# Mutating an antibody Fv against a Streptomyces phosphopantetheine-binding protein

The target is a phosphopantetheine-binding protein from Streptomyces.

Target sequence: MTFDELKNLLVSLGLDPAEITPESTREEAGLDSLLLTELALVLRKERGIPVPEEELYAAPTVAAIEGLVARYAAVA

Starting Fv, numbered sequentially along each chain: VH: EVQLVQSGAEVKKPGSSVKVSCKASGGTFRITSFSWVRQAPGQGLEWMGVIYTLSGGTNYAQKFQGRVTITADESTSTAYMELSSLRSEDTAVYYCARAGDYDDSFFALAYWGQGTLVTVSS VL: NFMLTQPHSVSESPGKTVTISCTRSSGSIDGTSVQWYQQRPGSAPTTVIYDDDKRPSGVPDRFSGSIDSSSNSASLTISGLKTEDEADYYCQSYDISTNSKVFGGGTKLTVL

Structure prediction before any mutation:
Amino acid sequence: MTFDELKNLLVSLGLDPAEITPESTREEAGLDSLLLTELALVLRKERGIPVPEEELYAAPTVAAIEGLVARYAAVA
Amino acid sequence: EVQLVQSGAEVKKPGSSVKVSCKASGGTFRITSFSWVRQAPGQGLEWMGVIYTLSGGTNYAQKFQGRVTITADESTSTAYMELSSLRSEDTAVYYCARAGDYDDSFFALAYWGQGTLVTVSS
Amino acid sequence: NFMLTQPHSVSESPGKTVTISCTRSSGSIDGTSVQWYQQRPGSAPTTVIYDDDKRPSGVPDRFSGSIDSSSNSASLTISGLKTEDEADYYCQSYDISTNSKVFGGGTKLTVL
Repeated sequence: MTFDELKNLLVSLGLDPAEITPESTREEAGLDSLLLTELALVLRKERGIPVPEEELYAAPTVAAIEGLVARYAAVA
Repeated sequence: EVQLVQSGAEVKKPGSSVKVSCKASGGTFRITSFSWVRQAPGQGLEWMGVIYTLSGGTNYAQKFQGRVTITADESTSTAYMELSSLRSEDTAVYYCARAGDYDDSFFALAYWGQGTLVTVSS
Repeated sequence: NFMLTQPHSVSESPGKTVTISCTRSSGSIDGTSVQWYQQRPGSAPTTVIYDDDKRPSGVPDRFSGSIDSSSNSASLTISGLKTEDEADYYCQSYDISTNSKVFGGGTKLTVL
């Protein structure tokens, strides 16, 4: 999953595309625990990418989230 | 069937370290997590920390930060917890616990080892 | 950085229903999932509820979980109570601010 694909997914969950950069923190992007839980569910159910919810909570930036998604996506 | 088998009971002196092992069988080791949870005699459950086996990421409870190290070895399917600078208050049963399988949204501590009693006394 | 408060003990007769509460001190109970564990004396805990209200395979449907946003609490309900249900029960949630799992203090269930 590319950064742009992740960004599109986040926008579909209700985030503002202007606030989503690789350097954006969770707070700057508007990612709360409910949205991270929904992200984990969509990744698992729609994309088959089983990123642990708790690792998403610990990721400091959108780039870190993309890195986690990439690592888990590579294992098929 | 996932099974977690822990190393045997230990008696330690104050100021020393202990390393407890947790060997997993009957499931995937690569994409899971292992938490360590302790229980002092007559007390409740206390979470110590976690390792995520794929990423190698760890998180530790603030109380144990600087004293606990959690590691995992995929080649032996074994997780480890090392607790240093032991005090009498560290006397407890130490449990390893593994997350559920990743194909469901299952983040509970689904599988538990039998526990390892660590007694810290002089 | 919150606590989960459970009653110290509850008791009820076989065949009846008991509810064990788990109240979060700050932040919303809705923010992360709640799990429930059963621990019989001398044994390791086992999971009876995960993700607020889901049962692992092999857990009877007389165990149910729920969330009450207005009281900021989770509940474990055990209907058709059996003597084998006598155990300690712990709720567990996740503290995002510390990236830590948090256990409640535990509830001793006695079946009289």

Every structure and binding outcome described here comes from computational prediction rather than measurement.

## Step 1: light chain, Y to H at position 94

With Y to H at light position 94, binding is expected to stay level with the parent, here the starting design. Histidine lies against target E54 and Y57 as tyrosine does, so one flat ring can apparently replace another. Nearby, light G31, T32 and N99 lose contacts with target S33, Y57 and A58 respectively, while light N99 gains a hydrogen bond to the backbone of target E54. The parent keeps tyrosine.

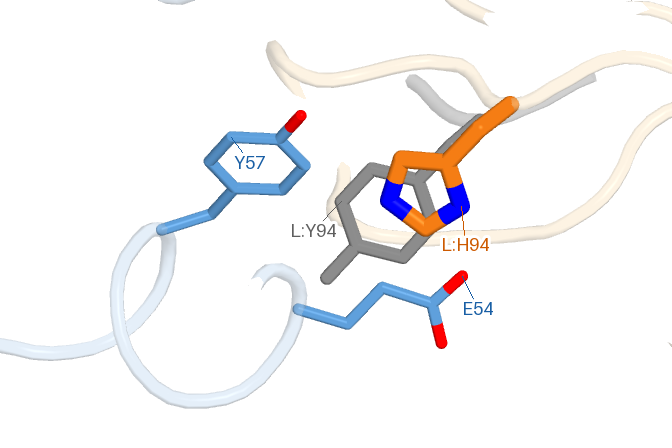
Y to H at light position 94, with the old side chain gray, the new one orange, and target E54 and Y57 blue. Here and below, any dashes link polar atoms that lie close in one sampled model; the text counts only contacts that most of the models share.

## Step 2: heavy chain, F to L at position 107

Modeling suggests that, upon F to L at heavy position 107, the antibody gains affinity. Either side chain at this CDR-H3 position rests against target E53, but with leucine the backbone of neighboring heavy F106 also hydrogen-bonds to that glutamate. The smaller residue may let the loop settle closer. This variant becomes the parent.

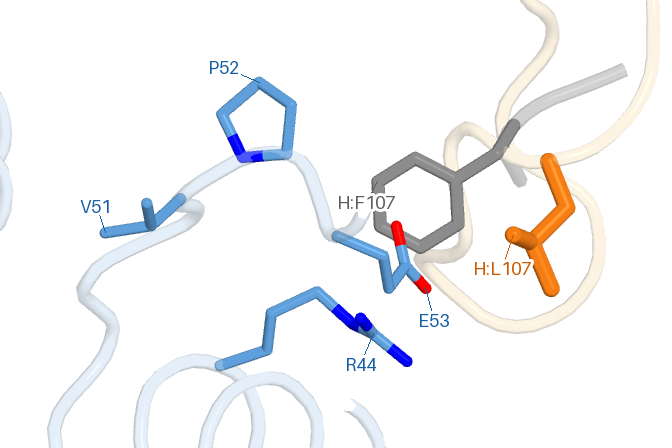
F to L at heavy position 107, with target R44, V51, P52 and E53.

## Step 3: light chain, Y to N at position 94

Owing to Y to N at light position 94, the predicted interaction is severely undermined. The variant cannot be placed reliably on the target, so its contacts are unknown. Short, polar asparagine probably cannot supply the broad face that tyrosine presents to target E54 and Y57. The mutation is dropped.

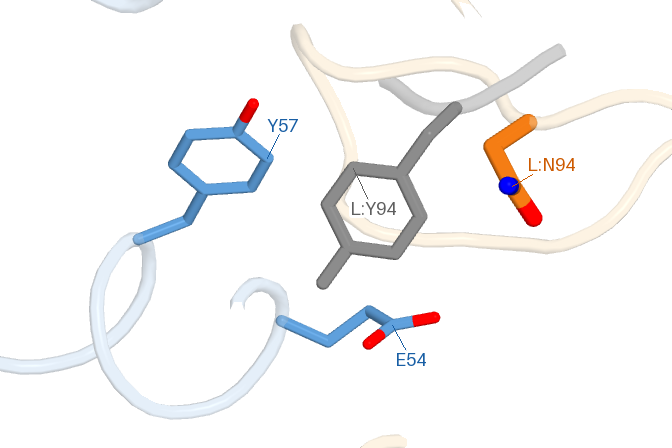
Y to N at light position 94, with target E54 and Y57.

## Step 4: light chain, Y to R at position 94

Once Y to R is made at light position 94, binding is expected to fall far below the parent's. Arginine might seem a natural partner for target E54, yet no convincing complex emerges. A flexible, charged chain seems a poor substitute for a ring against target E54 and Y57, and tyrosine stays.

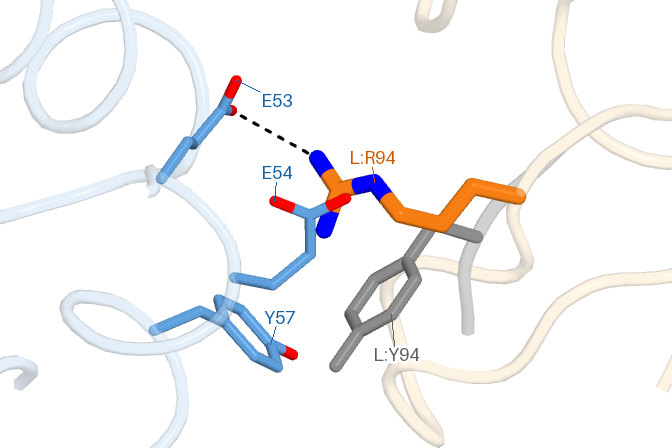
Y to R at light position 94, with target E53, E54 and Y57.

## Step 5: heavy chain, S to G at position 55

Modeling suggests that S to G at heavy position 55 costs a great deal of affinity. In the parent, this CDR-H2 serine hydrogen-bonds to target E55. Glycine removes the hydroxyl and may loosen the loop, though the variant's binding mode is too uncertain to inspect. Serine is retained.

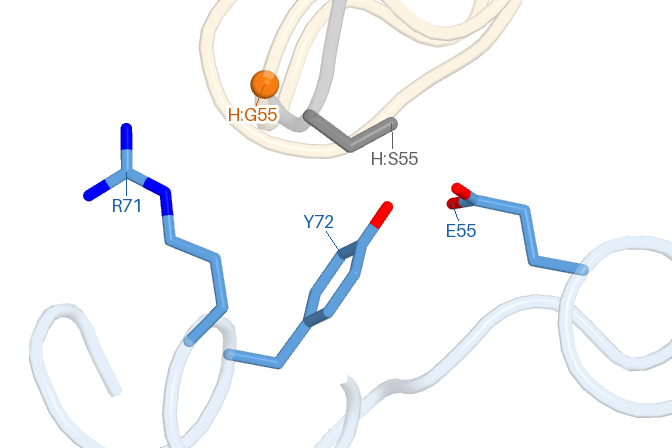
S to G at heavy position 55, with the variant laid onto the parent's pose beside target E55, R71 and Y72.

## Step 6: heavy chain, S to N at position 55

With S to N at heavy position 55, the computed interaction is greatly weakened, and no dependable placement is found. Asparagine could in principle donate a hydrogen bond to target E55, so polarity alone seems insufficient. The site probably favors the short reach of serine, which remains in the parent.

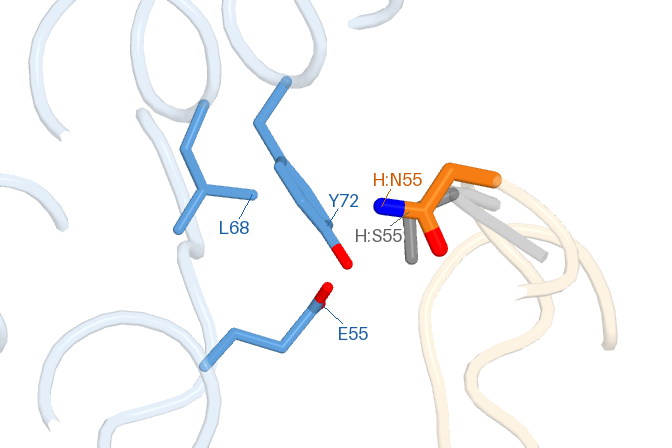
S to N at heavy position 55, with the variant superposed on the parent's pose beside target E55, L68 and Y72.

## Step 7: heavy chain, I to V at position 31

After I to V at heavy position 31, binding is expected to match the parent's. This CDR-H1 isoleucine touches a hydrophobic patch formed by target P50, Y72 and V75. Valine, a carbon smaller, keeps P50 and Y72 but no longer reaches V75, apparently at little cost. The parent is unchanged.

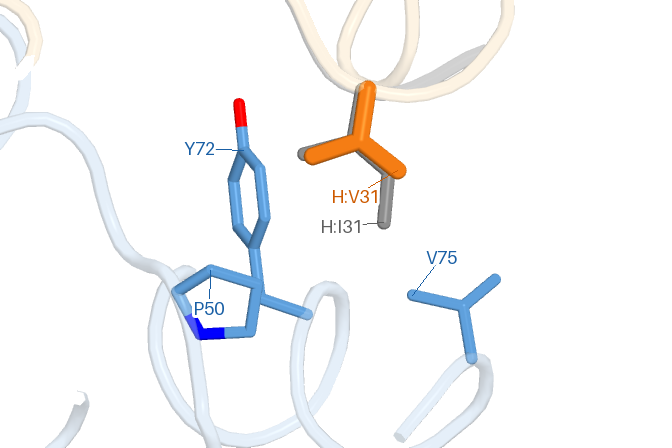
I to V at heavy position 31, with target P50, Y72 and V75.

## Step 8: heavy chain, L to I at position 54

Modeling suggests that the antibody retains its affinity upon L to I at heavy position 54, in CDR-H2. Isoleucine preserves leucine's packing against target Y72 and V75 and adds R71, while heavy F106 meets target R44. However, heavy I31 parts from target Y72 and V75, and light I96 from target S33. Gains and losses plausibly cancel, and leucine stays.

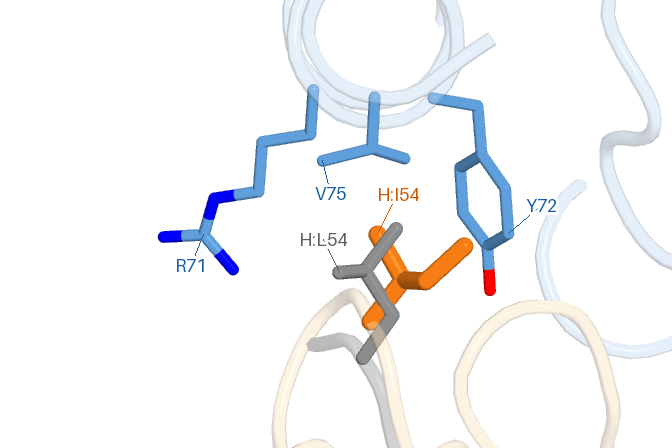
L to I at heavy position 54, with target R71, Y72 and V75.

## Step 9: light chain, Y to V at position 94

Y to V at light position 94 badly undermines the predicted interaction, leaving no trustworthy structure to examine. Valine is hydrophobic, but probably too short to cover target E54 and Y57. Among the replacements tried at this CDR-L3 position, only histidine holds up, which points to a need for an aromatic ring. Tyrosine is kept.

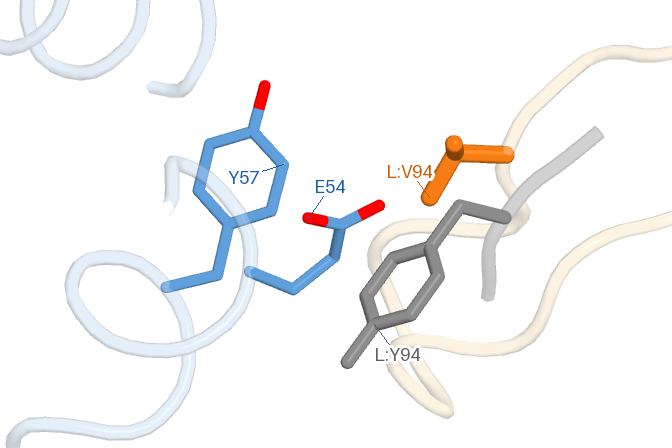
Y to V at light position 94, with target E54 and Y57.

## Step 10: heavy chain, L to Q at position 54

With L to Q at heavy position 54, binding is expected to remain about level. Glutamine still lies against target Y72 and V75 and adds hydrogen bonding with R71, while heavy S55 picks up target Y72. Perhaps offsetting this, heavy F106, light G31 and light T32 lose contacts with target E53, S33 and Y57 respectively. The mutation is not carried forward.

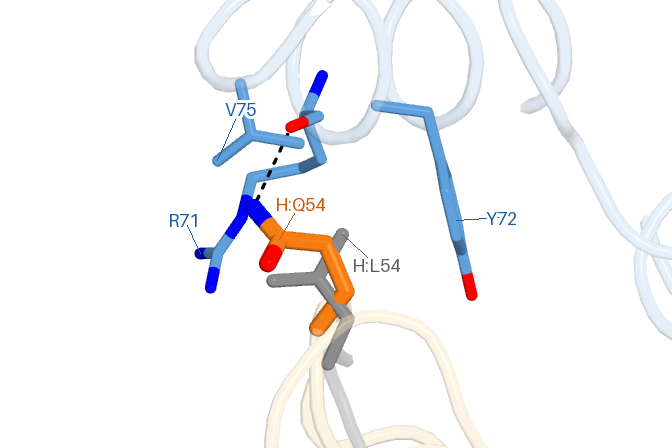
L to Q at heavy position 54, with target R71, Y72 and V75.

## Step 11: heavy chain, D to Y at position 103

Modeling suggests that affinity holds upon D to Y at heavy position 103. Either residue at this CDR-H3 site only grazes target R44 and K45, which may be why the negative charge is dispensable. Heavy Y52 trades its hydrogen bond to target E54 for packing, and light N99 leaves target A58. Aspartate stays.

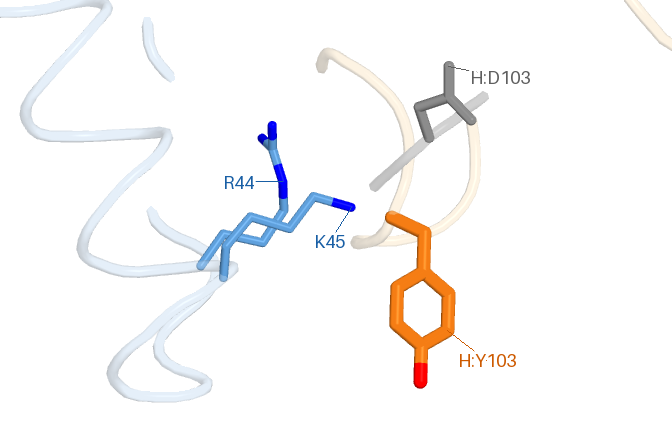
D to Y at heavy position 103, with the parent laid onto the variant's pose beside target R44 and K45.

## Step 12: light chain, K to R at position 101

Because of K to R at light position 101, the predicted interaction is much weaker. Both residues form a salt bridge from CDR-L3 to target E54. Heavy Y52 loses its hydrogen bond to the same glutamate, but that loss is tolerated in step 11, so the contacts do not explain the drop. Arginine's bulkier head may fit poorly here. Lysine is retained.

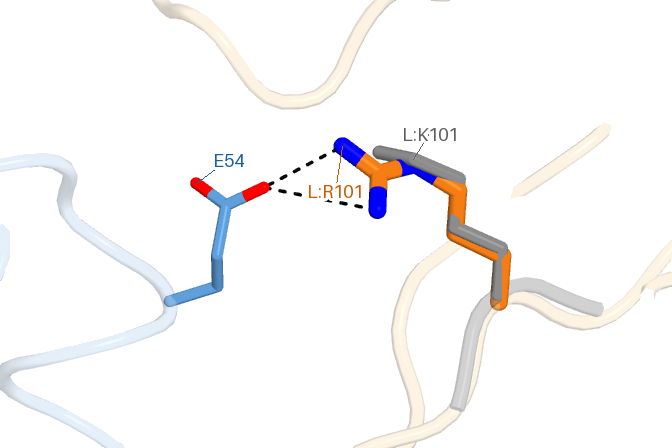
K to R at light position 101, with target E54.

## Step 13: light chain, I to T at position 96

Once I to T is made at light position 96, binding is expected to stay close to the parent's. This CDR-L3 isoleucine touches target S33 and Y57, whereas threonine keeps only Y57, which seems to suffice. Heavy D104 gains contact with target R44, and heavy Y52 loses its hydrogen bond to target E54. The parent stands.

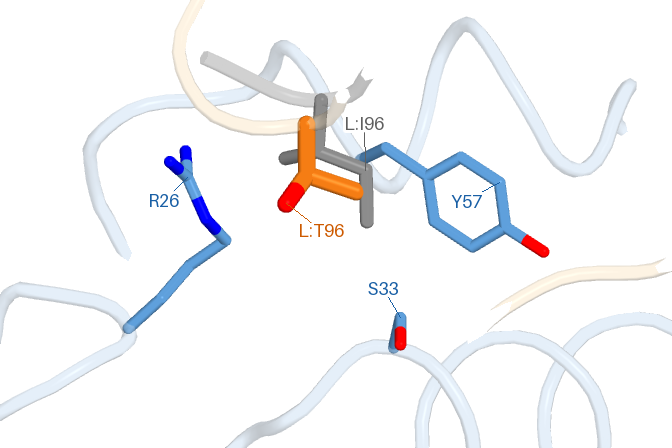
I to T at light position 96, with target R26, S33 and Y57.

## Step 14: light chain, I to V at position 96

Modeling suggests that affinity is preserved upon I to V at light position 96. Valine also holds target Y57 and gives up S33, so a smaller branched residue appears adequate. The backbone hydrogen bond from heavy F106 to target E53 disappears too, a caution against crediting that bond alone for step 2. Isoleucine stays.

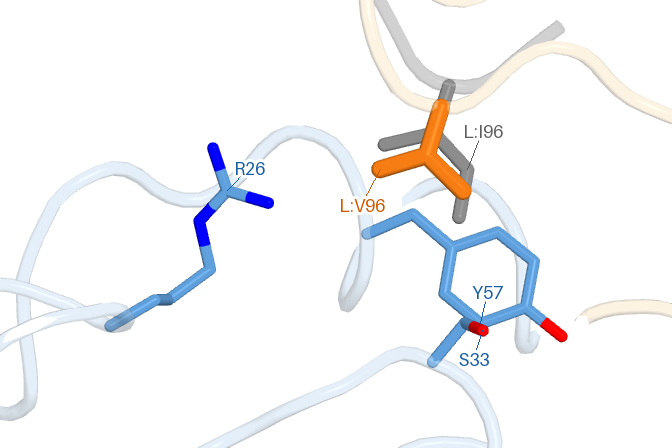
I to V at light position 96, with target R26, S33 and Y57.

## Step 15: heavy chain, G to W at position 100

With G to W at heavy position 100, the predicted interaction is reinforced. Neither residue makes lasting contact with the target, so the effect is presumably indirect, with tryptophan perhaps bracing CDR-H3 where glycine leaves it flexible. The backbone of heavy D103 now hydrogen-bonds to target K45, and heavy Y52 packs against target E54, although heavy I31 loses target V75 and light N99 loses target A58. This variant becomes the parent.

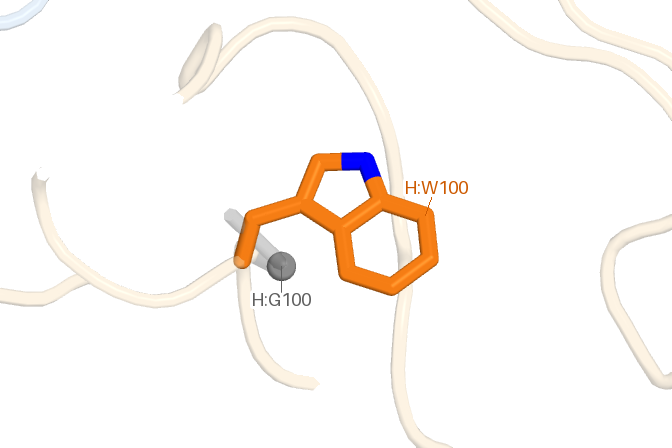
G to W at heavy position 100, with no target residue near enough to draw.

## Step 16: light chain, I to V at position 96, alongside heavy W100

When I to V at light position 96 is made in the new parent, binding is expected to stay level. As in step 14, valine keeps target Y57 and loses S33, suggesting that isoleucine's extra carbon matters little in either background. The mutation is not adopted.

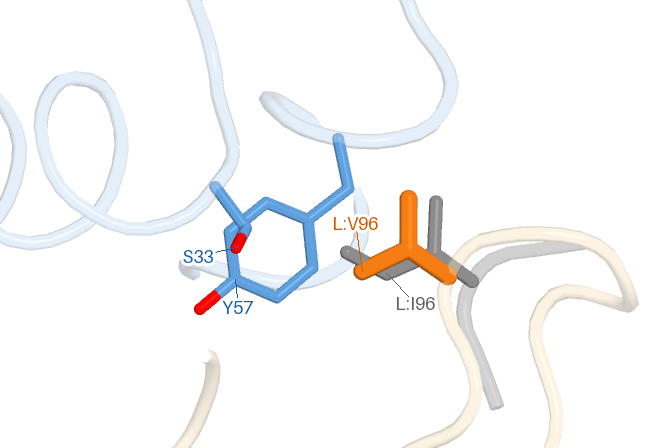
I to V at light position 96, with target S33 and Y57.

## The resulting design and what the target favors

The best design carries two heavy-chain mutations, F to L at position 107 and G to W at position 100. It is predicted to bind far better than the start, with moderate confidence in the modeled interface.

Final Fv: VH: EVQLVQSGAEVKKPGSSVKVSCKASGGTFRITSFSWVRQAPGQGLEWMGVIYTLSGGTNYAQKFQGRVTITADESTSTAYMELSSLRSEDTAVYYCARAWDYDDSFLALAYWGQGTLVTVSS VL: NFMLTQPHSVSESPGKTVTISCTRSSGSIDGTSVQWYQQRPGSAPTTVIYDDDKRPSGVPDRFSGSIDSSSNSASLTISGLKTEDEADYYCQSYDISTNSKVFGGGTKLTVL

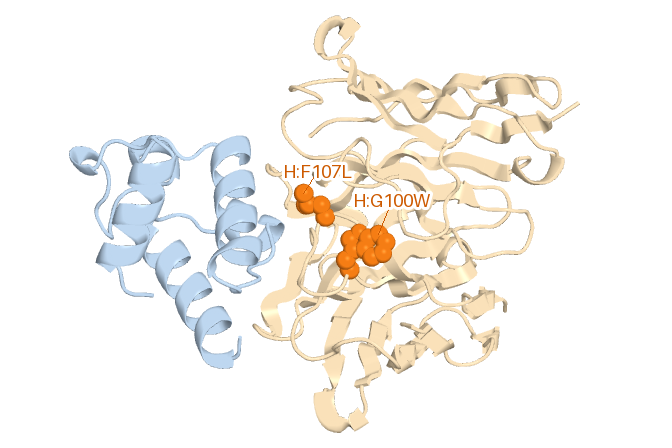
The whole final complex, with the target pale blue, the antibody pale orange, and side chains that differ from the start as orange spheres.

The predictions favor a precise fit around target E53, E54, E55 and Y57: an aromatic ring at light 94, lysine at light 101 to pair with target E54, and serine at heavy 55 to hydrogen-bond to target E55. In CDR-H3, they prefer leucine to phenylalanine at heavy 107, against target E53, and tryptophan to glycine at heavy 100, which appears to support the interface indirectly.

The packing elsewhere looks more forgiving. The patch of target P50, Y72 and V75 accepts isoleucine or valine at heavy 31 and leucine, isoleucine or glutamine at heavy 54, while isoleucine, valine or threonine at light 96 can meet target Y57. The predictions argue against asparagine, arginine or valine at light 94, glycine or asparagine at heavy 55, and even the charge-preserving arginine at light 101.